Recognition of a HypC Family Chaperone by a Designed Minibinder

A protein surface that mixes hydrophobic side chains, histidines, charged groups and exposed backbone poses a double problem: a partner must cover the nonpolar parts while compensating any polar group it takes out of water. The surface here belongs to a HypC/HybG/HupF family hydrogenase formation chaperone from Shewanella, and the partner is a 72-residue minibinder. All structures and effects on binding are computed, not measured, and reflect how a structure prediction model judges the interface.

Target sequence: MCLSIPSRIVELHPEEQAVTVETLGVKRKVSSHLMDEQLALDDYVLIHIGFVMNKIDKADAEQSLALYQEIVAKMNEQEAQS

Starting binder: GPVFDLENAITFLELMGEGFPLEMSRNPFIVEMQIRIFKRKLRKTKSPKKKEMVRGIIQMLQEYLRLLRAAQ

The two are predicted to dock like this:
Amino acid sequence: MCLSIPSRIVELHPEEQAVTVETLGVKRKVSSHLMDEQLALDDYVLIHIGFVMNKIDKADAEQSLALYQEIVAKMNEQEAQS
Amino acid sequence: GPVFDLENAITFLELMGEGFPLEMSRNPFIVEMQIRIFKRKLRKTKSPKKKEMVRGIIQMLQEYLRLLRAAQ
Repeated sequence: MCLSIPSRIVELHPEEQAVTVETLGVKRKVSSHLMDEQLALDDYVLIHIGFVMNKIDKADAEQSLALYQEIVAKMNEQEAQS
Repeated sequence: GPVFDLENAITFLELMGEGFPLEMSRNPFIVEMQIRIFKRKLRKTKSPKKKEMVRGIIQMLQEYLRLLRAAQ
């Protein structure tokens, strides 16, 4: 299963059909050409190959991000014990 | 031909993305899962124009996967 980390929309570029997203503090510009619905600032989205695929609600995004943070913390604990 | 090597497949996908940089994986497992994700997107897409774009992406990802496996 390919796990997509939720990204938050921080800039809109409607003339280019693109958005800038922030994922774990890193910004990048991605295509919104495949979306049937309008995107807005602070929307959370899933991205594959550089295309916005769908919106997800904020609660789901926050839960997914918290899970990722928990996994990273466990991996860091295991590396510290080696 | 235009689909006989990985760079031609990547170039074609970039054209479908309207020139934005794409995040291509060289791991066949990831590409297989991405094809499934885009097939799900196709089923959920309502606009005929956007459906055609998604079909094109799926077709090129399938060709990219075949080329990727042949190169390994």

The binder initially lays a strand and two helices against a patch around target Leu34, His48, Ile49, Phe51 and Met53. Each variant is made from the parent sequence, meaning the best design so far. Residues belong to the binder unless marked as the target's.

The first variant has valine in place of Thr11, proline in place of Glu23, glutamate in place of Met33 and alanine in place of Val54. Glu23, on the strand, forms a salt bridge with target Arg28 and a backbone hydrogen bond with target Ile49. Met33 touches target Met1 and Cys2, Val54 meets target Leu34, and Thr11 has no steady partner. The predicted effect on affinity is severely detrimental, and no reliable pose emerges. Proline lacks both a charge and an amide hydrogen and may disrupt the strand, although the other substitutions could share the blame.

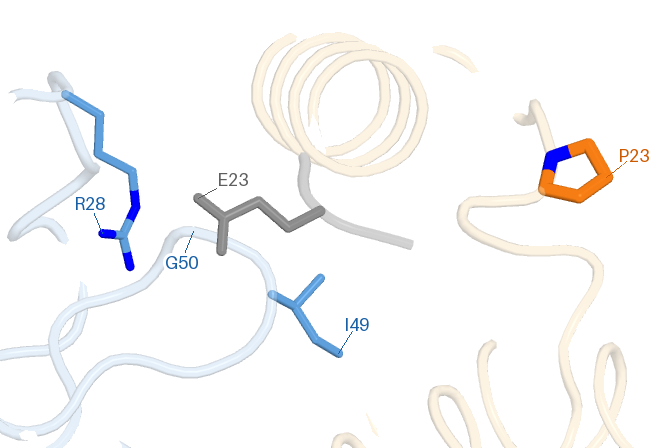
Proline (orange) in place of Glu23 (gray), overlaid on the parent pose, with target Arg28, Ile49 and Gly50 in blue. Dashes in these pictures mark polar contacts in a single prediction; some don't hold up in repeat predictions, and the text doesn't count them.

Next come tyrosine in place of Phe38 and isoleucine in place of Thr45. Phe38, in the first helix, lies among target His48, Ile49, Phe51 and Met53, while loop residue Thr45 grazes target Asp36. By the model's reckoning, this variant is a far weaker binder than the parent sequence. Its placement is uncertain, but burying a hydroxyl in largely nonpolar surroundings is a plausible cost.

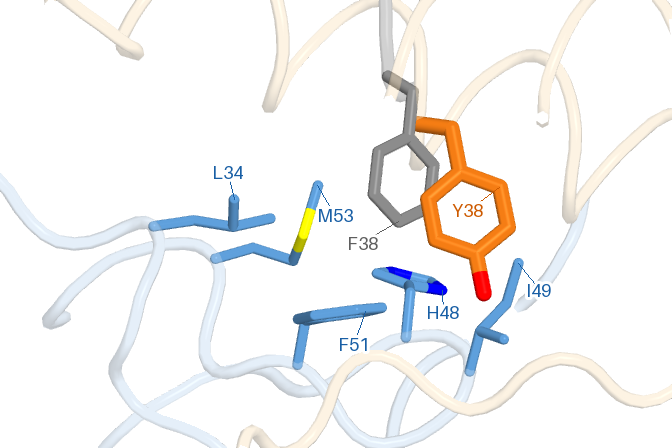
Tyrosine in place of Phe38, overlaid on the parent pose among target His48, Ile49, Phe51 and Met53.

Another variant puts threonine in place of Glu18, leucine in place of Ile30, and valine in place of both Phe20 and Met33. On the strand, Glu18 touches target His33, and Phe20 spans target Glu16, Ala18, Lys29 and Ser31. Met33 meets the target's amino terminus, and Ile30 has no lasting contact. Predicted binding goes down, with no dependable pose. The shorter, branched side chains may fail to reach their partners.

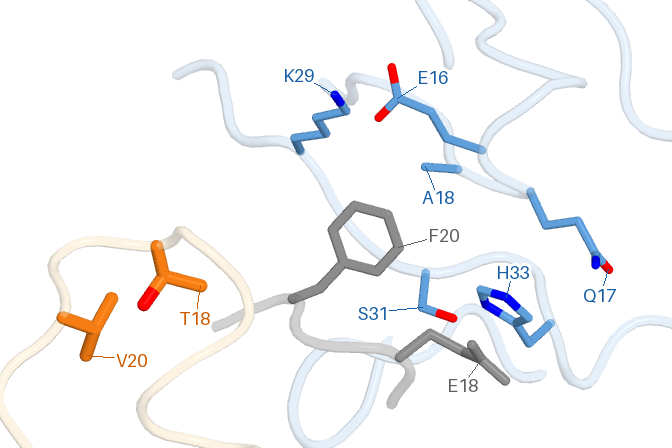
Valine in place of Phe20 and threonine in place of Glu18, on the parent pose near target Ala18, Lys29, Ser31 and His33.

Leucine in place of Phe20 is then combined with arginine in place of Leu22, valine in place of Met24 and isoleucine in place of Met33. Besides the Phe20 and Met33 contacts just described, this involves target Ile49, which Leu22 rests against and Met24 brushes. The modelled interaction suffers, and the binder cannot be placed with confidence. Losing an aromatic ring and setting a charge beside a hydrophobic residue are both possible causes.

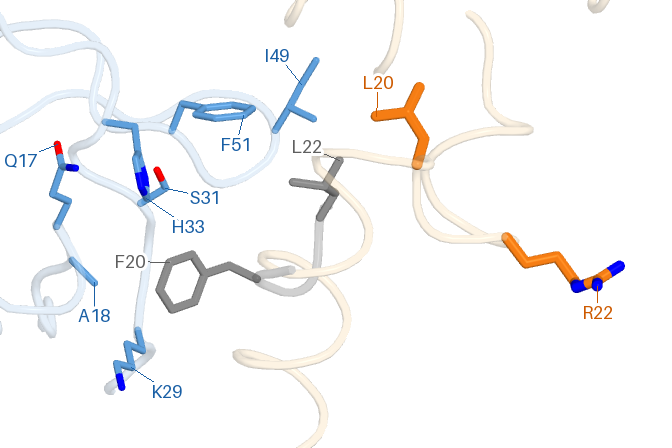
Leucine in place of Phe20 and arginine in place of Leu22, on the parent pose near target Lys29, Ser31, Ile49 and Phe51.

Isoleucine in place of Leu22 alters that neighbor of target Ile49 alone. The computed verdict is that the substitution is inconsequential, and the parent sequence stays. Ile22 still touches target Ile49, though Glu23 no longer packs against target Arg28. Position 22 seems to tolerate a change of branching when size and hydrophobicity are kept.

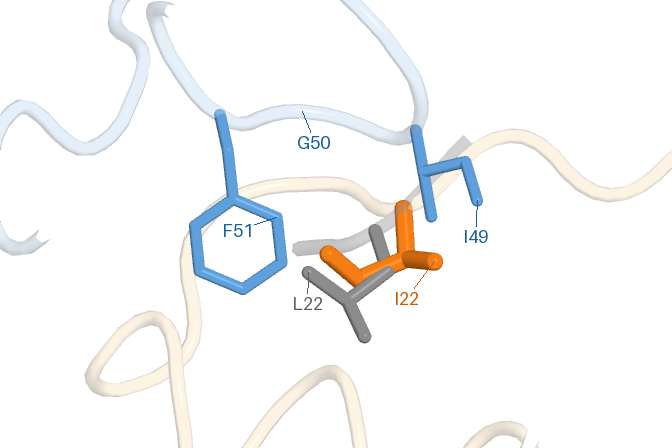
Isoleucine in place of Leu22, with target Ile49, Gly50 and Phe51.

The next variant has valine in place of Glu23, tyrosine in place of Phe29, isoleucine in place of Met33 and histidine in place of Ser47. Glu23 pairs with target Arg28, Phe29 and Met33 lie by the target's amino terminus, and Ser47 skims target Asp36. Binding is predicted to be much looser, and no clear pose results. Valine cannot make the salt bridge, but that loss is inseparable from the other changes.

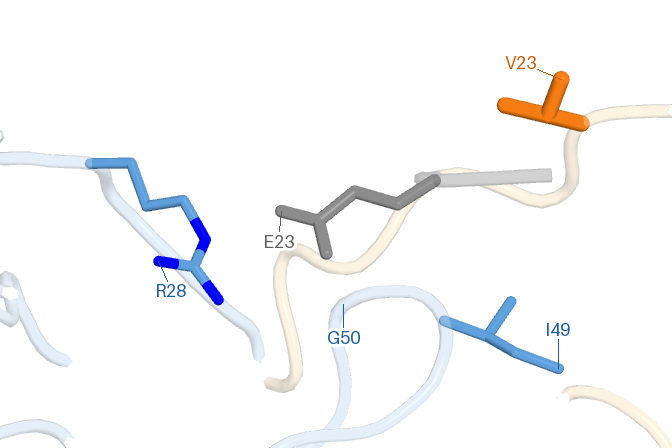
Valine in place of Glu23, on the parent pose beside target Arg28, Ile49 and Gly50.

Phenylalanine in place of Met16 and tyrosine in place of Ser47 change two loop residues that only graze target Phe51 and Asp36, respectively. The expected effect on affinity is strongly detrimental. No trustworthy pose is available, and such slight original contacts do not explain so large a loss.

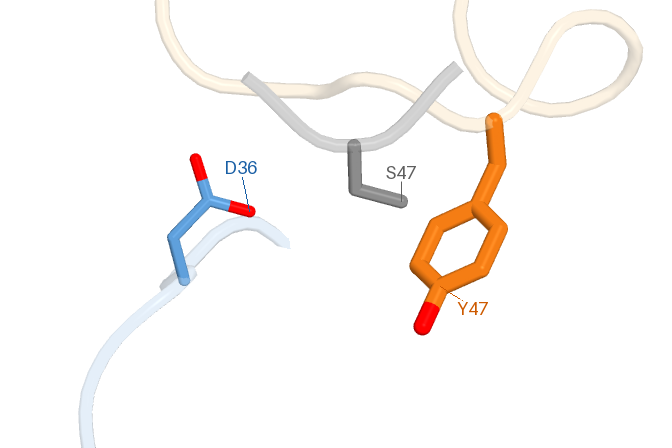
Tyrosine in place of Ser47, on the parent pose beside target Asp36.

In the helices, phenylalanine in place of both Met33 and Lys41 accompanies glutamine in place of Ile37 and asparagine in place of Lys50. Met33 touches target Met1 and Cys2, and Ile37 meets target His48. Lys41 hydrogen bonds to the backbone of target Leu34 and Met53, and Lys50 to that of target Met35. The model rates this a far weaker binder and settles on no pose. Phenylalanine has no side-chain donor and asparagine is short, so lost backbone bonds may contribute.

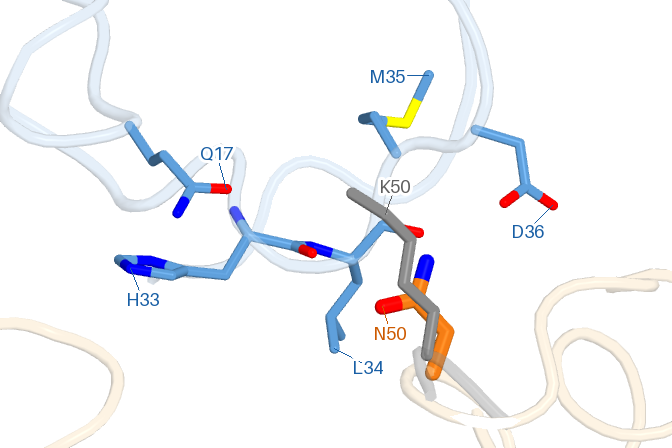
Asparagine in place of Lys50, on the parent pose near target His33, Leu34, Met35 and Asp36.

A further variant carries leucine in place of Glu23, phenylalanine in place of Met24, glycine in place of Phe38 and glutamate in place of Lys41. The first three positions border target Ile49, and Lys41 bonds to target backbone. Predicted binding falls steeply, leaving the geometry unresolved. Glycine presumably empties the space the ring filled, while glutamate offers a negative charge to carbonyl oxygens that need donors.

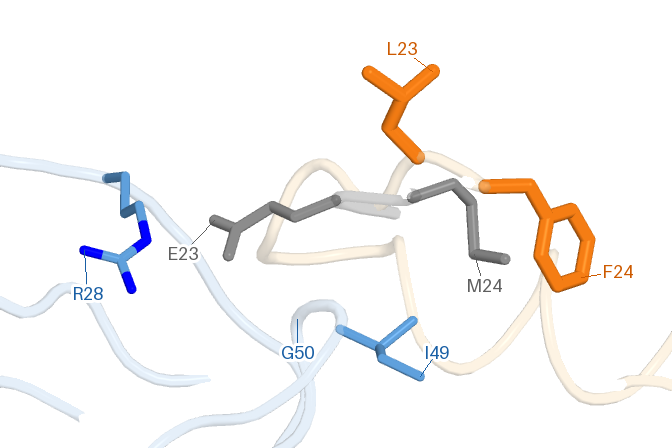
Leucine in place of Glu23 and phenylalanine in place of Met24, on the parent pose near target Arg28, Ile49 and Gly50.

Arginine in place of Met16 is a single substitution at the loop position that brushes target Phe51. The modelled interaction benefits greatly, and this variant becomes the parent sequence. Arg16 touches target Phe51 just as lightly, so the contacts do not explain the gain. Longer-range attraction to a target that is acidic overall is one possibility.

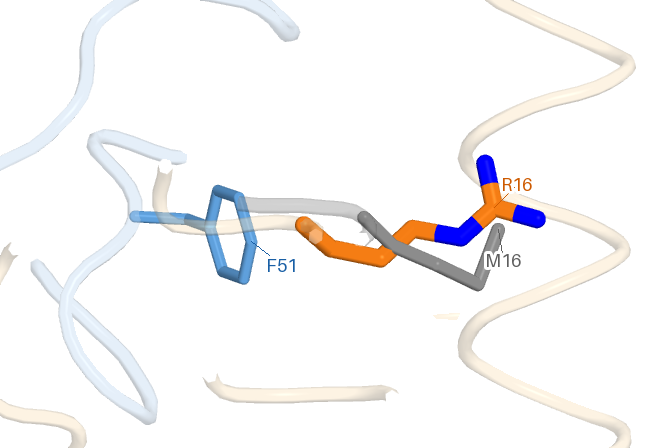
Arginine in place of Met16, beside target Phe51.

On this background come glutamine in place of Phe20 and threonine in place of Glu23. Phe20 now lies against target Ala18 and Lys29, while Glu23 pairs with target Arg28 and touches target Ile49. The computed verdict is strongly detrimental. The binder shifts, neither new residue holds a steady contact, and Phe12 meets target Ile5. One or both original side chains probably help to position the strand.

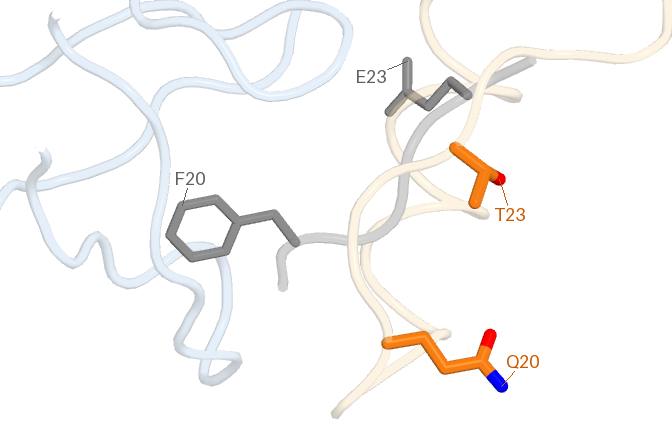
Glutamine in place of Phe20 and threonine in place of Glu23, with the parent binder overlaid on the variant's pose and no target residue close enough to draw.

Leucine in place of Phe20 returns with alanine in place of Leu22, altering the contacts with target Ala18 and Lys29 and with target Ile49, respectively. The variant is expected to bind far more loosely than the parent sequence, and its pose is undetermined. Both side chains remain nonpolar, which suggests that the strand needs bulk as well as hydrophobicity.

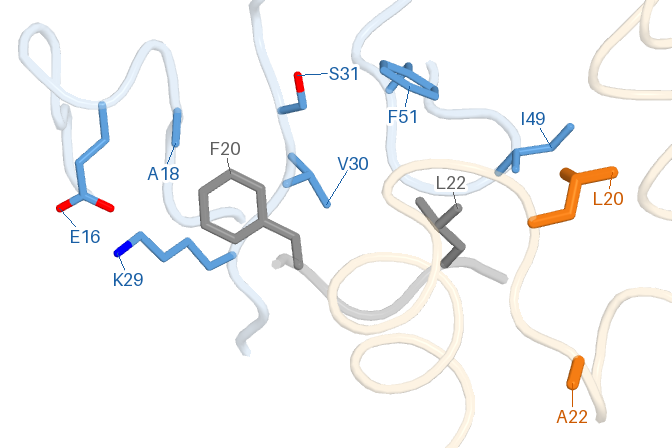
Leucine in place of Phe20 and alanine in place of Leu22, on the parent pose near target Ala18, Lys29, Ile49 and Phe51.

The next variant has glycine in place of Ala9, arginine in place of Lys44, and glutamate in place of both Gln34 and Lys49. Gln34, in the first helix, touches target Ile49, Lys44 grazes target Asp36, and the others have no steady partner. The predicted effect on affinity is beneficial, and all four substitutions are carried forward. Glu34 keeps the old contact and adds packing and a hydrogen bond with target His48, while Met24 settles against target Ile49. A carboxylate is a good acceptor for an imidazole NH, and the other new residues make no steady contact, so Glu34 is the likeliest contributor, though it is not tested alone.

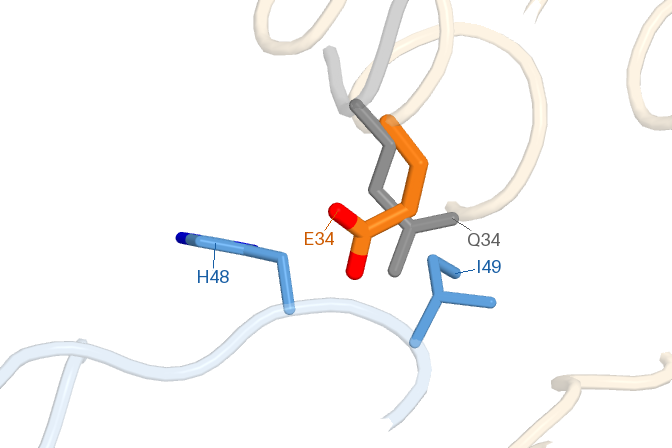
Glutamate in place of Gln34, with target His48 and Ile49.

Arginine in place of Pro21, on the strand, and glutamate in place of Gly56, in the second helix, change residues with no steady target contact. By the model's reckoning this is a stronger binder, and it becomes the parent sequence. Neither new side chain engages the target. Phe20 gains contact with target Phe51, while Glu23 loses its packing and salt bridge with target Arg28 and its backbone bond to target Ile49. The benefit may be indirect, since proline suits strands poorly and glycine tends to destabilize helices.

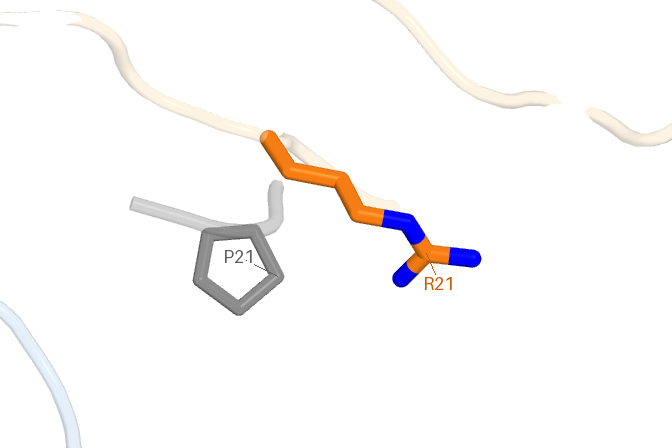
Arginine in place of Pro21, with no target residue close enough to draw.

Valine in place of Leu15 shortens a strand residue that now rests on target Phe51. Predicted binding stays about level, and the substitution is not kept. Val15 loses that contact and Glu18 lets go of target His33, but Phe38 gains contact with target Phe51, which may compensate.

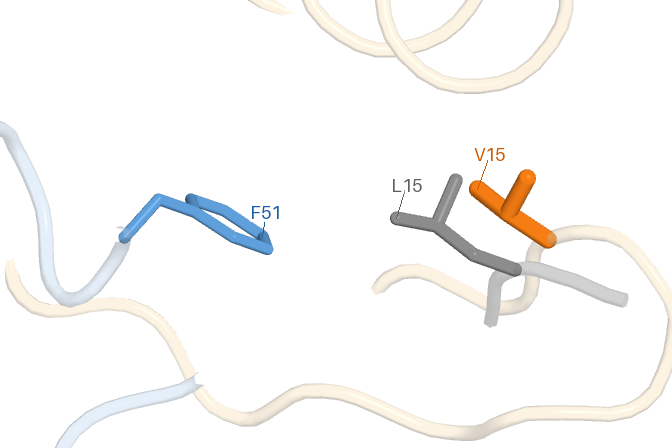
Valine in place of Leu15, near target Phe51.

Isoleucine in place of both Phe38 and Lys41 is combined with serine in place of Arg44 and tyrosine in place of Lys50. Phe38 touches target His48, Ile49 and Met53, and the three basic residues between them hydrogen bond to the backbone of target His33, Leu34, Met35 and Met53. The modelled interaction suffers badly, with no credible pose. Removing the long cationic donors together with the ring probably undoes both polar and nonpolar recognition.

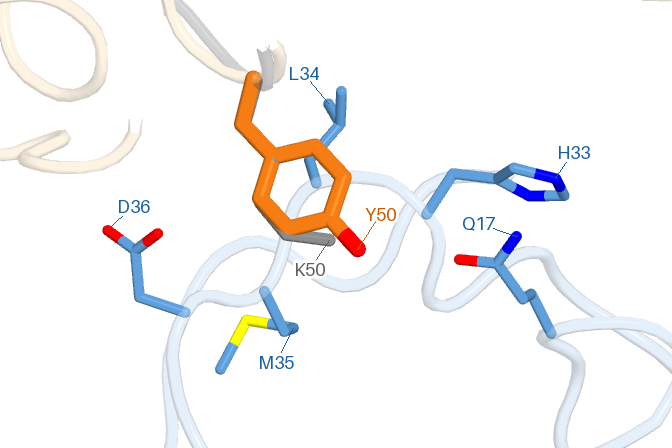
Tyrosine in place of Lys50, on the parent pose near target His33, Leu34, Met35 and Asp36.

Isoleucine in place of Phe38 also appears with threonine in place of Glu18, a residue that hydrogen bonds to target His33. The computed verdict is severely detrimental. Thr18 touches that histidine without bonding to it, and Ile38 reaches target Ile49 and Met53 but not target His48. Phe20 trades target Phe51 for target Ala18 and Ser31, Leu61 leaves target Ile49, and Glu23 regains its salt bridge. Poorer packing and the lost hydrogen bond apparently outweigh the restored ion pair.

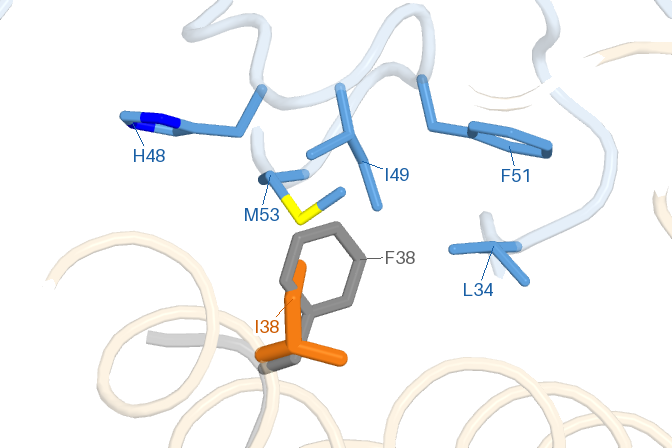
Isoleucine in place of Phe38, with target Leu34, His48, Ile49, Phe51 and Met53.

The best design overall thus carries Gly9, Arg16, Arg21, Glu34, Arg44, Glu49 and Glu56. Its interface is modelled with confidence, and it is predicted to bind far better than the starting binder.

Final binder: GPVFDLENGITFLELRGEGFRLEMSRNPFIVEMEIRIFKRKLRRTKSPEKKEMVREIIQMLQEYLRLLRAAQ

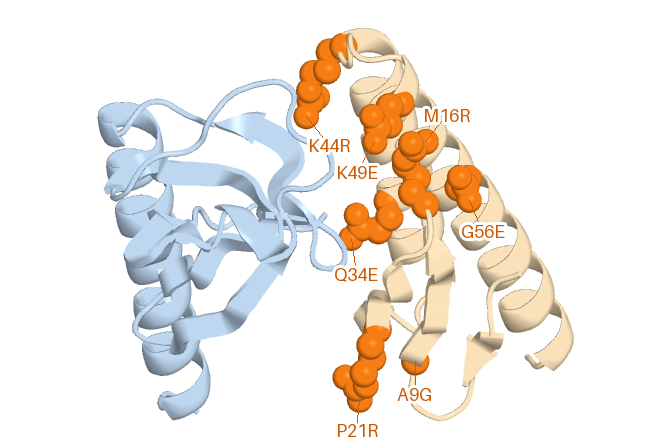
The final complex, with the target pale blue, the binder pale orange and the side chains that differ from the start as orange spheres.

The predictions favor a binder that covers target Leu34, His48, Ile49, Phe51 and Met53 with substantial nonpolar side chains: phenylalanine at 20 and 38, leucine or isoleucine at 22, and support from Ile37, Met53, Val54, Ile57 and Leu61. Around this core they favor glutamates at 18 and 34, facing target His33 and His48, and long basic side chains at 41, 44 and 50 that can reach target backbone. Arginine at 16 is the only predicted gain traced to a single substitution, while replacing Pro21 and Gly56 together appears to help without direct contact.

The predictions disfavor every variant that replaces Phe20, Phe38, Lys41 or Lys50, though none of these is changed alone, so shrinking the rings, adding polarity to the core and removing the lysine donors are best avoided. Variants that replace Glu23 also fare poorly, yet the best design does without its salt bridge. The modelled site appears to depend more on close packing and well-placed hydrogen bonds than on that ion pair.